The binder covers a patch of loops, helix and a little strand on a COI1 F-box domain-containing protein from Lactuca sativa, where aromatic and aliphatic side chains lie among charged ones. The binder is an antibody Fv. None of these designs was made or assayed, so every structure and outcome is computed.

Target sequence: MNGRSLETLDIQFCRLSDDMVLKHLKPLLNLRVLDISYCRKFTAKSLVAFGNQCTSLIHLKRNNYPTKEFPAMDDSEAKAIADTMPKLQHLKLWFGRFGDSGLCEILSKCKYLKHLDIRACWNVKLEGNLKKMCQKLVCFRIHDCKFIESDLYDMIFPNGLGYKDPFTQLEARSNQF

Starting design: VH: QVQLVQSGAEVKKPGSSVKVSCKASGGTLGNYVISWVRQAPGQGLEWMGWILSLFELTNYAQKFQGRVIITADESSNTAYMELNSLKSEDTAVYYCAKVMKTRRGGWIELVGNALDIWGQGTMVTVSS VL: DIVLTQTPLSLPVSLGDQASISCRSSQSVVYSDGNTYLHWYLQKPGQSPKLLIYKVSNRASGVPDRFSGSGSGTDFTLKISRVEAEDLGVYFCSQKGRGYRITFGAGTKLELK

Predicted structure:
Amino acid sequence: MNGRSLETLDIQFCRLSDDMVLKHLKPLLNLRVLDISYCRKFTAKSLVAFGNQCTSLIHLKRNNYPTKEFPAMDDSEAKAIADTMPKLQHLKLWFGRFGDSGLCEILSKCKYLKHLDIRACWNVKLEGNLKKMCQKLVCFRIHDCKFIESDLYDMIFPNGLGYKDPFTQLEARSNQF
Amino acid sequence: QVQLVQSGAEVKKPGSSVKVSCKASGGTLGNYVISWVRQAPGQGLEWMGWILSLFELTNYAQKFQGRVIITADESSNTAYMELNSLKSEDTAVYYCAKVMKTRRGGWIELVGNALDIWGQGTMVTVSS
Amino acid sequence: DIVLTQTPLSLPVSLGDQASISCRSSQSVVYSDGNTYLHWYLQKPGQSPKLLIYKVSNRASGVPDRFSGSGSGTDFTLKISRVEAEDLGVYFCSQKGRGYRITFGAGTKLELK
């Protein structure tokens, strides 16, 4: 009952798996703002689950983090967002693994999108009409230059797995989940 | 060529705060890792922290955690270092400097945190 | 945490002398990529530090070839083949820590005797 009135959910850095999300996520019909950034165990499956249960979402943050290896292209999260979150107005996807195809799906299906931040989405080239589609947004942010991800990984994760364990901190916050 | 120009000297009382600026010219500040390093009179160099504002990343030396705030303003191309709860031991010259980088096939590679361009320094004196 | 120990702390010289400055680390500074991120800076009186040598032995732009760096493992050396007046000042070594943290040595003052 109380979860149905929740308008904002911030569970950054959680260690919950896709299976835990699928098992425990209840409908959050009033949820407008969701931050699931840096959740290492989430895949497109969790994004589909959130999109299906949170039908009023207007603001999504799903920042990933750098890896030691060059990131392979994967449009699956972009497709999940495009298919299940058509009401989005604000979208932040740092270190996203999608390319131009995934971006095109988001821009085509998220028709209310006004603010898009895709910094460090290294597989996005903005070829064809994509540059013009992004220019129609109120605010569009992309990186000015490409950094080798292993350098960025070392900057973010000084102890090799992150310099802070967010799970202990997020247990108190995730009681809202 | 990037240049870093810092704000002028300051005299502060114990318990107050100082905010030193570091303006970049000849390049976009957010594309550089900017470190802050201080030097007390007659002493060695002490690293305080860095910022990479393109990705909103900061890191602070443990000694300064909780007292230092490093920020950047993209519109003015300026980085800032704020040090709170000043003590007489904080009397020092404060430098900003950028990490050396090279390009490899359209990618930026950092050269192991080597600091190749330095600001002129800002003297901060903390006295009662 | 890695500690860099420089010796000597003060090195009096005459112009034209050879000079040698040591930097010893408390543990290996060879990074997982096989690189050694040990750097040298010169701070002349009244000036900001300037990068002199990076990655053990590479001279920064504009640095004369009388400066050379060497070493491996935990022991590193900066050599000046013929000291000139413009070389006087304090020399610092530094290394790359995790998270791009910087550790500096305490410095070696190169001064006229």

Numbering is sequential along each chain. H: and L: mark the binder's heavy and light chains, and residues without a prefix belong to the target. The starting design is the initial running best.

## Variant 1

What does H:F55W/L:R98H do?

Prediction: It is far inferior by the score. In CDR-H2, H:F55 nestles among W94, F95, R119, A120, W122, F147 and L152. Tryptophan gains H143 and a backbone hydrogen bond to R119 but loses F95, W122 and F147, suggesting that the larger ring fits this pocket poorly. In CDR-L3, histidine gives up the hydrogen bond from L:R98 to the N159 backbone, and elsewhere H:E74 loses its salt bridge with R141.

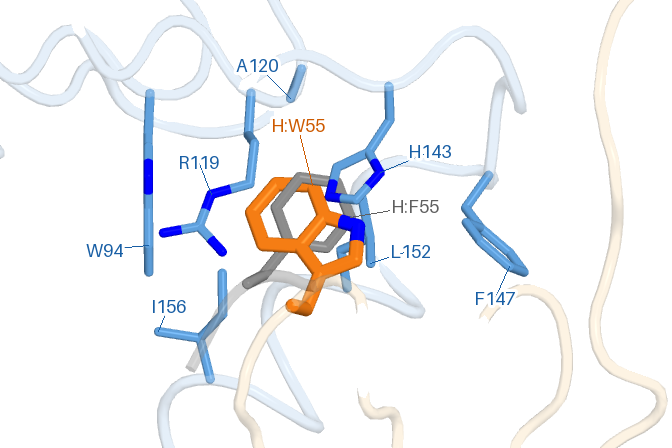
H:F55W near W94, R119 and F147, with the old side chain gray, the new one orange and target residues blue. The close-ups each come from a single predicted structure, whose polar contacts are dashed; only those that persist from model to model count as bonds in the text.

## Variant 2

How does H:F55W/L:R98D fare?

Prediction: The effect is plainly negative. Tryptophan again misses the same aromatic residues, and aspartate only grazes P158, although L:G99 gains a backbone hydrogen bond there. The shared tryptophan is a suspect, but both variants also remove L:R98.

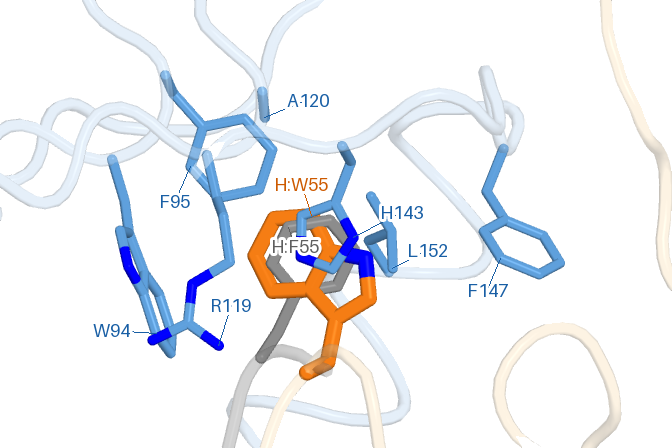
H:F55W beside W94, F95, H143 and F147.

## Variant 3

What follows from H:Y32L/H:K101S/L:N58E?

Prediction: The variant is about level with the running best, which stays. None of these positions steadily touches the target, before or after. H:E56 loses its contacts with K92 and W94 at little apparent cost.

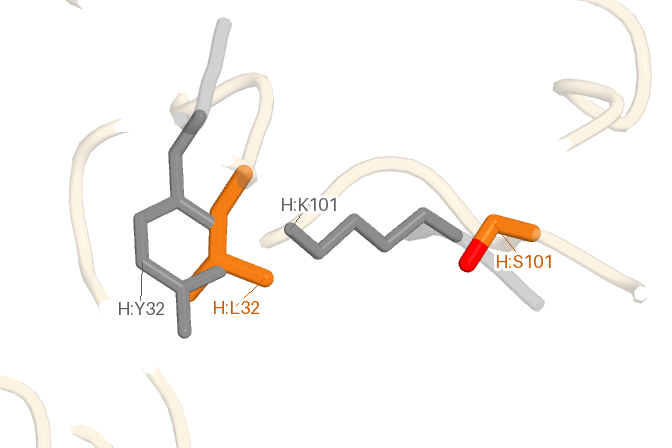
H:Y32L/H:K101S, with no target residue close enough to draw.

## Variant 4

What happens with H:E109Q/H:L110G/H:V111P in CDR-H3?

Prediction: The effect is strongly negative, and no reliable binding pose emerges. In the running best, H:E109 rests on I148, and H:L110 lies against D151 and M155 while its backbone hydrogen-bonds to D151. Glycine removes that side chain, and proline next door may distort the loop.

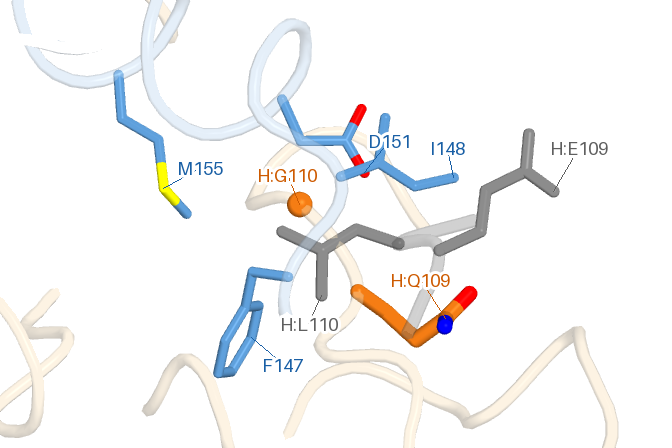
H:L110G/H:E109Q laid onto the earlier pose, near I148, D151 and M155.

## Variant 5

How does H:F55V/L:Y100N compare?

Prediction: It is much inferior by the score and cannot be placed with confidence. L:Y100, in CDR-L3, ordinarily covers D151, D154 and M155 and hydrogen-bonds to D151. Valine and asparagine are probably too small to replace the rings, though their shares of the loss are unknown.

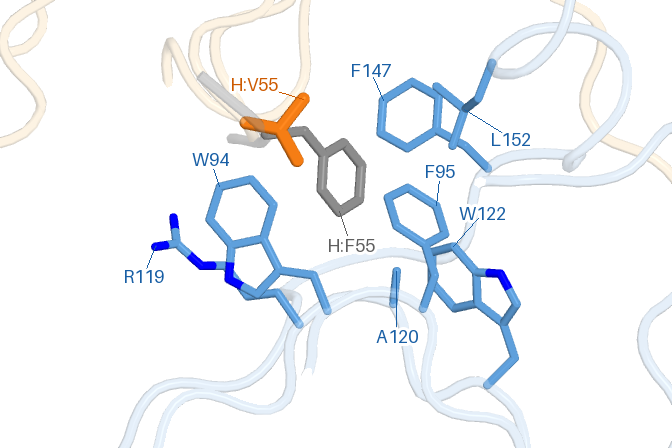
H:F55V laid onto the earlier pose, among W94, W122, F147 and L152.

## Variant 6

What comes of H:L110Y/L:G97Q?

Prediction: The effect is roughly neutral, and the swaps are not kept. Tyrosine preserves the leucine's contacts with D151 and M155 and also reaches F147, so there seems to be room for a ring. Glutamine loses the glancing contact that L:G97 makes with D154.

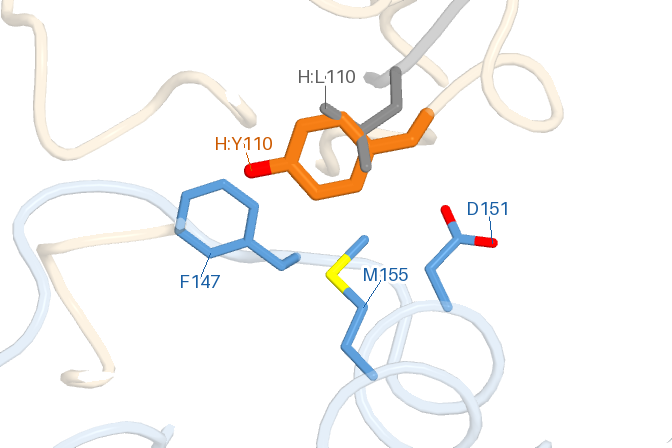
H:L110Y beside F147, D151 and M155.

## Variant 7

Where does H:L52I/L:Y100I stand?

Prediction: By the score it is far inferior, with no dependable pose. H:L52 only brushes F147, L152 and M155, so the loss of the L:Y100 ring is the likelier cause. Hydrophobicity alone may not replace a broad, flat face.

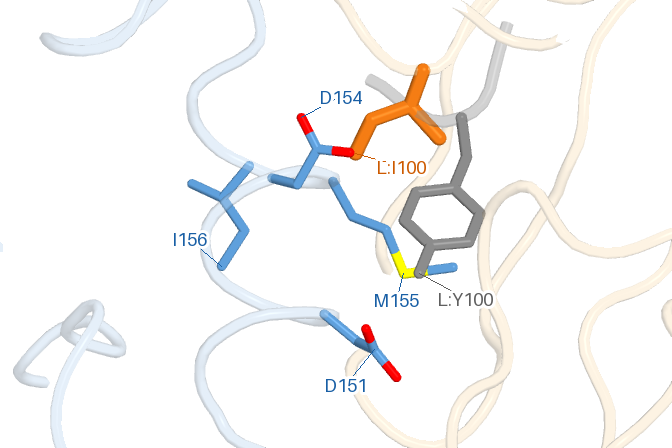
L:Y100I laid onto the earlier pose, near D151, D154 and M155.

## Variant 8

What does H:G30R/H:S53T bring?

Prediction: The effect is positive, and this becomes the running best. In CDR-H1, where glycine has no steady contact, arginine forms a salt bridge with D144 and a hydrogen bond to the I142 backbone. Its length and charge plausibly explain the gain, since threonine merely loses the serine's faint contact with R119. Meanwhile H:E56 leaves K92 and W94 and takes over the R141 salt bridge from H:E74.

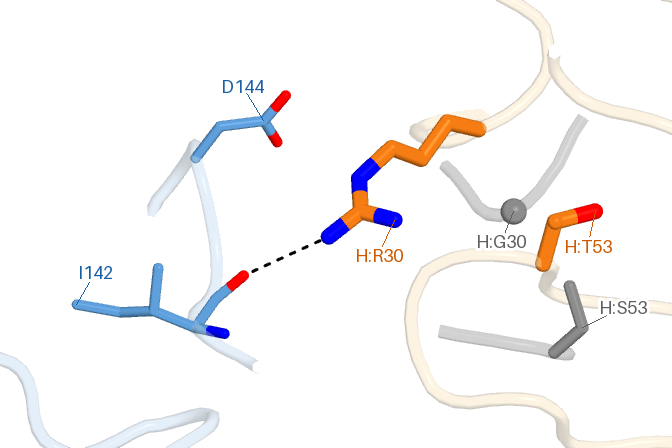
H:G30R/H:S53T with I142 and D144.

## Variant 9

What is the result of H:E56N/L:G99R?

Prediction: The variant is markedly inferior by the score. Uncharged asparagine forfeits the salt bridges of H:E56 with R119 and R141. Arginine settles against P158, which L:G99 only skims, but the pose shifts and H:F55 slips off R119 and L152. Either lost charge pairing or added bulk could be responsible.

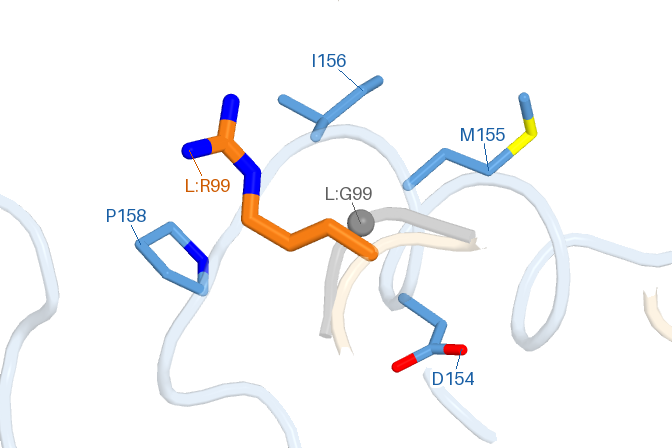
L:G99R near D154, M155 and P158.

## Variant 10

How does H:N31G/H:L110G perform?

Prediction: The effect is negative and large. H:N31, in CDR-H1, loses its hydrogen bond to D144 and most of its contact with C145. H:G110 keeps the backbone bond to D151 but no longer covers D151 and M155, which suggests that side chains matter at one or both positions.

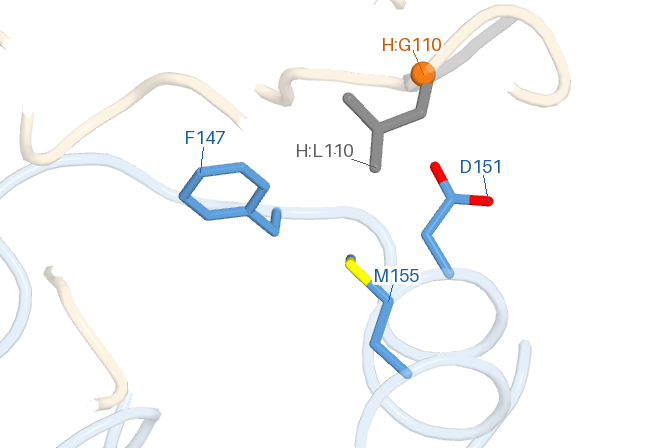
H:L110G beside F147, D151 and M155.

## Variant 11

What about H:E109N/H:L110Y/L:Y31H?

Prediction: This combination is far inferior by the score. Asparagine still rests on I148, and H:Y110 makes the contacts it made in the neutral variant 6. Suspicion therefore falls on CDR-L1, where the shorter histidine loses the hydrogen bond and packing between L:Y31 and D154.

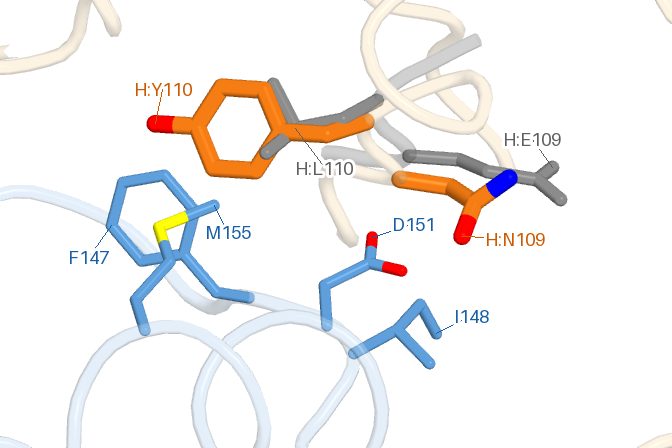
H:L110Y/H:E109N near F147, I148, D151 and M155.

## Variant 12

What does H:F55M/H:I108P change?

Prediction: A strongly negative effect results, and the pose is uncertain. H:I108, in CDR-H3, normally lies on C145 and F147 and pairs its backbone with those of K146 and I148. Proline lacks the amide hydrogen that such pairing uses, and flexible methionine may fill the H:F55 pocket less well than a ring.

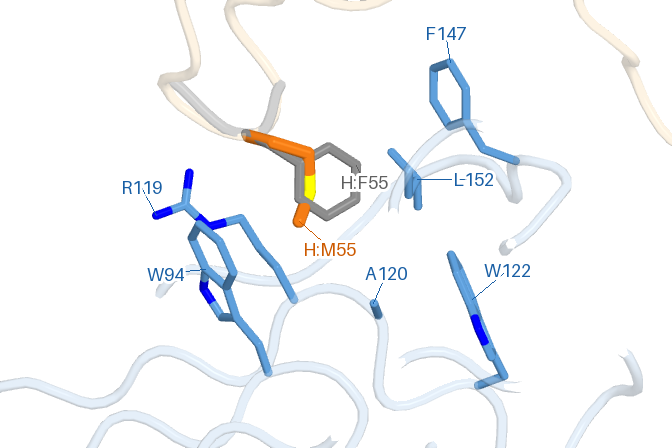
H:F55M among W94, R119, W122 and F147.

## Variant 13

How does H:R103T/H:W107Y/L:Y100F turn out?

Prediction: It is superior by the score and becomes the running best. In CDR-H3, tyrosine keeps the tryptophan's contacts with F70, W122, K146, F147 and I148, while H:103 has no steady contact either way. L:F100 drops the hydrogen bond to D151 but retains the packing, so the ring seems to matter more than the hydroxyl. L:G99 gains a backbone hydrogen bond to D154, yet the contacts do not clearly explain the improvement.

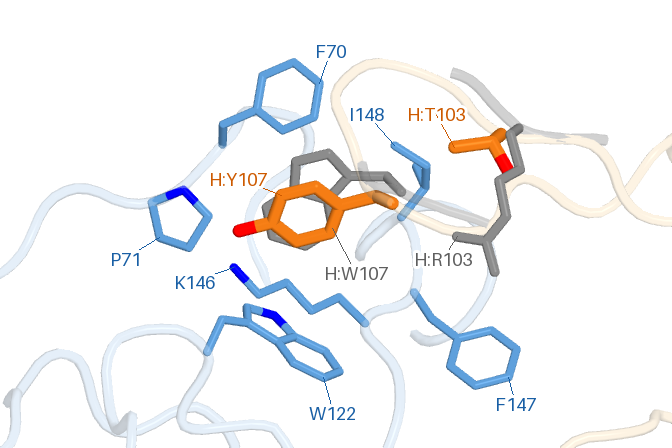
H:W107Y/H:R103T with F70, W122, K146, F147 and I148.

## Variant 14

What effect has H:K101N/H:V111P?

Prediction: The effect is sharply negative, leaving no trustworthy pose. Neither original residue steadily touches the target, so the cause may be the shape of CDR-H3. H:K101 tolerates serine in variant 3, whereas H:V111P also appears in the poorly placed variant 4, which points toward the proline.

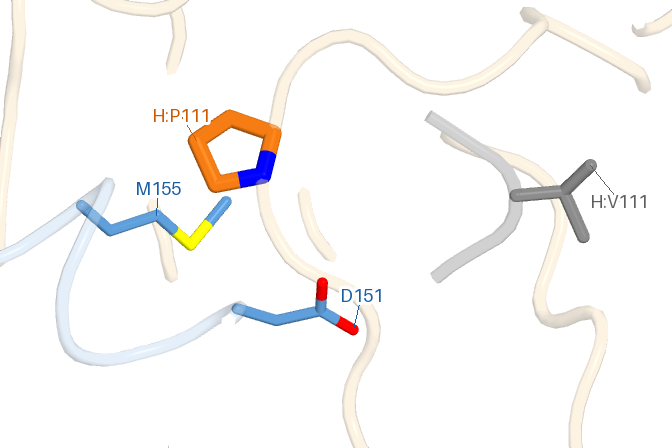
H:V111P laid onto the earlier pose, near D151 and M155.

## Variant 15

How does H:N31V/H:E109V/L:G99N measure up?

Prediction: It is plainly inferior by the score. The valines retain contact with C145 and I148 respectively, but H:V31 cannot make the asparagine's hydrogen bond to D144. L:N99 bonds to the backbones of D154 and F157, replacing the glycine's backbone bond to D154. As in variant 10, losing the polar partner of D144 may contribute.

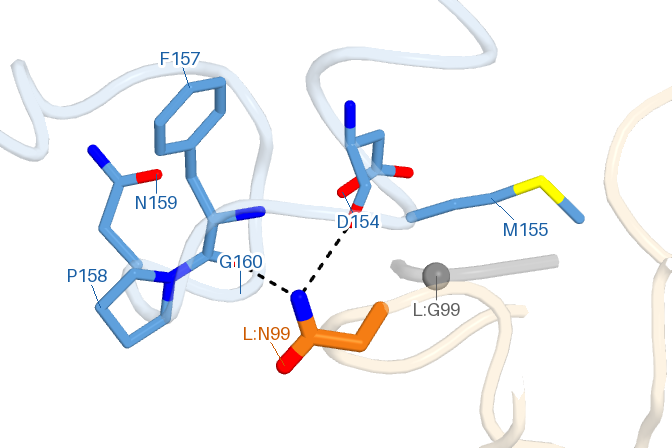
L:G99N near D154, F157 and P158.

## Variant 16

What does H:T53S/H:L54V do in CDR-H2?

Prediction: The effect is positive, and both swaps are kept. The restored serine has no steady contact. Valine keeps the backbone hydrogen bond to R119 but gives up the leucine's packing on H143 and F147. H:F55 now meets F147, and H:R30 and H:N31 rest against D144, so the smaller side chain may let its neighbours settle closer.

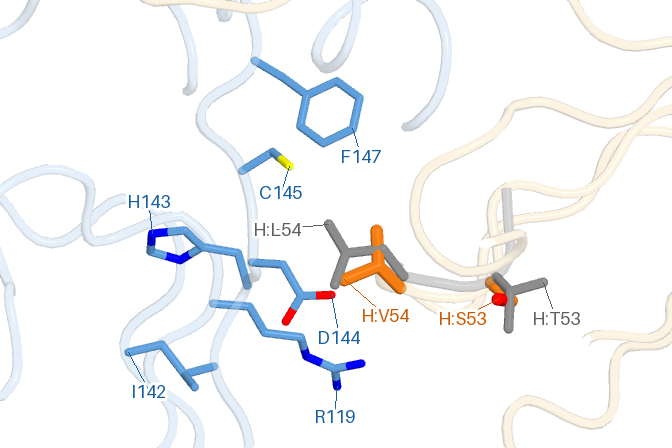
H:L54V/H:T53S near R119, H143, D144 and F147.

## What the target wants

Variant 16 is the overall best, far superior to the start by the score and with a confidently predicted interface. It carries H:G30R/H:L54V/H:R103T/H:W107Y/L:Y100F.

Final design: VH: QVQLVQSGAEVKKPGSSVKVSCKASGGTLRNYVISWVRQAPGQGLEWMGWILSVFELTNYAQKFQGRVIITADESSNTAYMELNSLKSEDTAVYYCAKVMKTTRGGYIELVGNALDIWGQGTMVTVSS VL: DIVLTQTPLSLPVSLGDQASISCRSSQSVVYSDGNTYLHWYLQKPGQSPKLLIYKVSNRASGVPDRFSGSGSGTDFTLKISRVEAEDLGVYFCSQKGRGFRITFGAGTKLELK

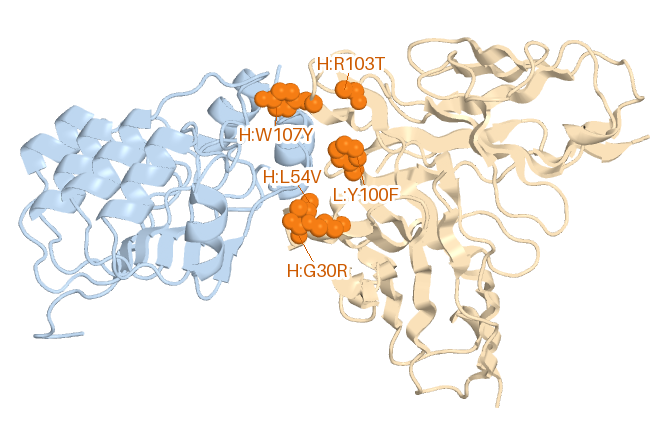
The whole final complex, with the target pale blue, the binder pale orange and side chains that differ from the start as orange spheres.

Because the swaps come in groups, single-position preferences are inferences. The predictions favor aromatic rings at three sites: phenylalanine at H:55 between W94, F147 and L152, tyrosine or tryptophan at H:107 against F70 and W122, and phenylalanine or tyrosine at L:100 over D151, D154 and M155. Leucine or tyrosine suits H:110 beside M155, isoleucine at H:108 keeps the backbone pairing with K146 and I148, and valine suffices at H:54.

Around this core they favor complementary charges and hydrogen bonds: H:R30 and H:N31 at D144, H:E56 at R119 and R141, and L:Y31 and L:K96 at D154. H:R104 also pairs with E69 in the final model.

They disfavor variants that replace H:F55 or L:G99, remove the ring at L:100, cut H:110 to glycine, strip the polar partners from D144 or D154, or put proline at H:108 or H:111.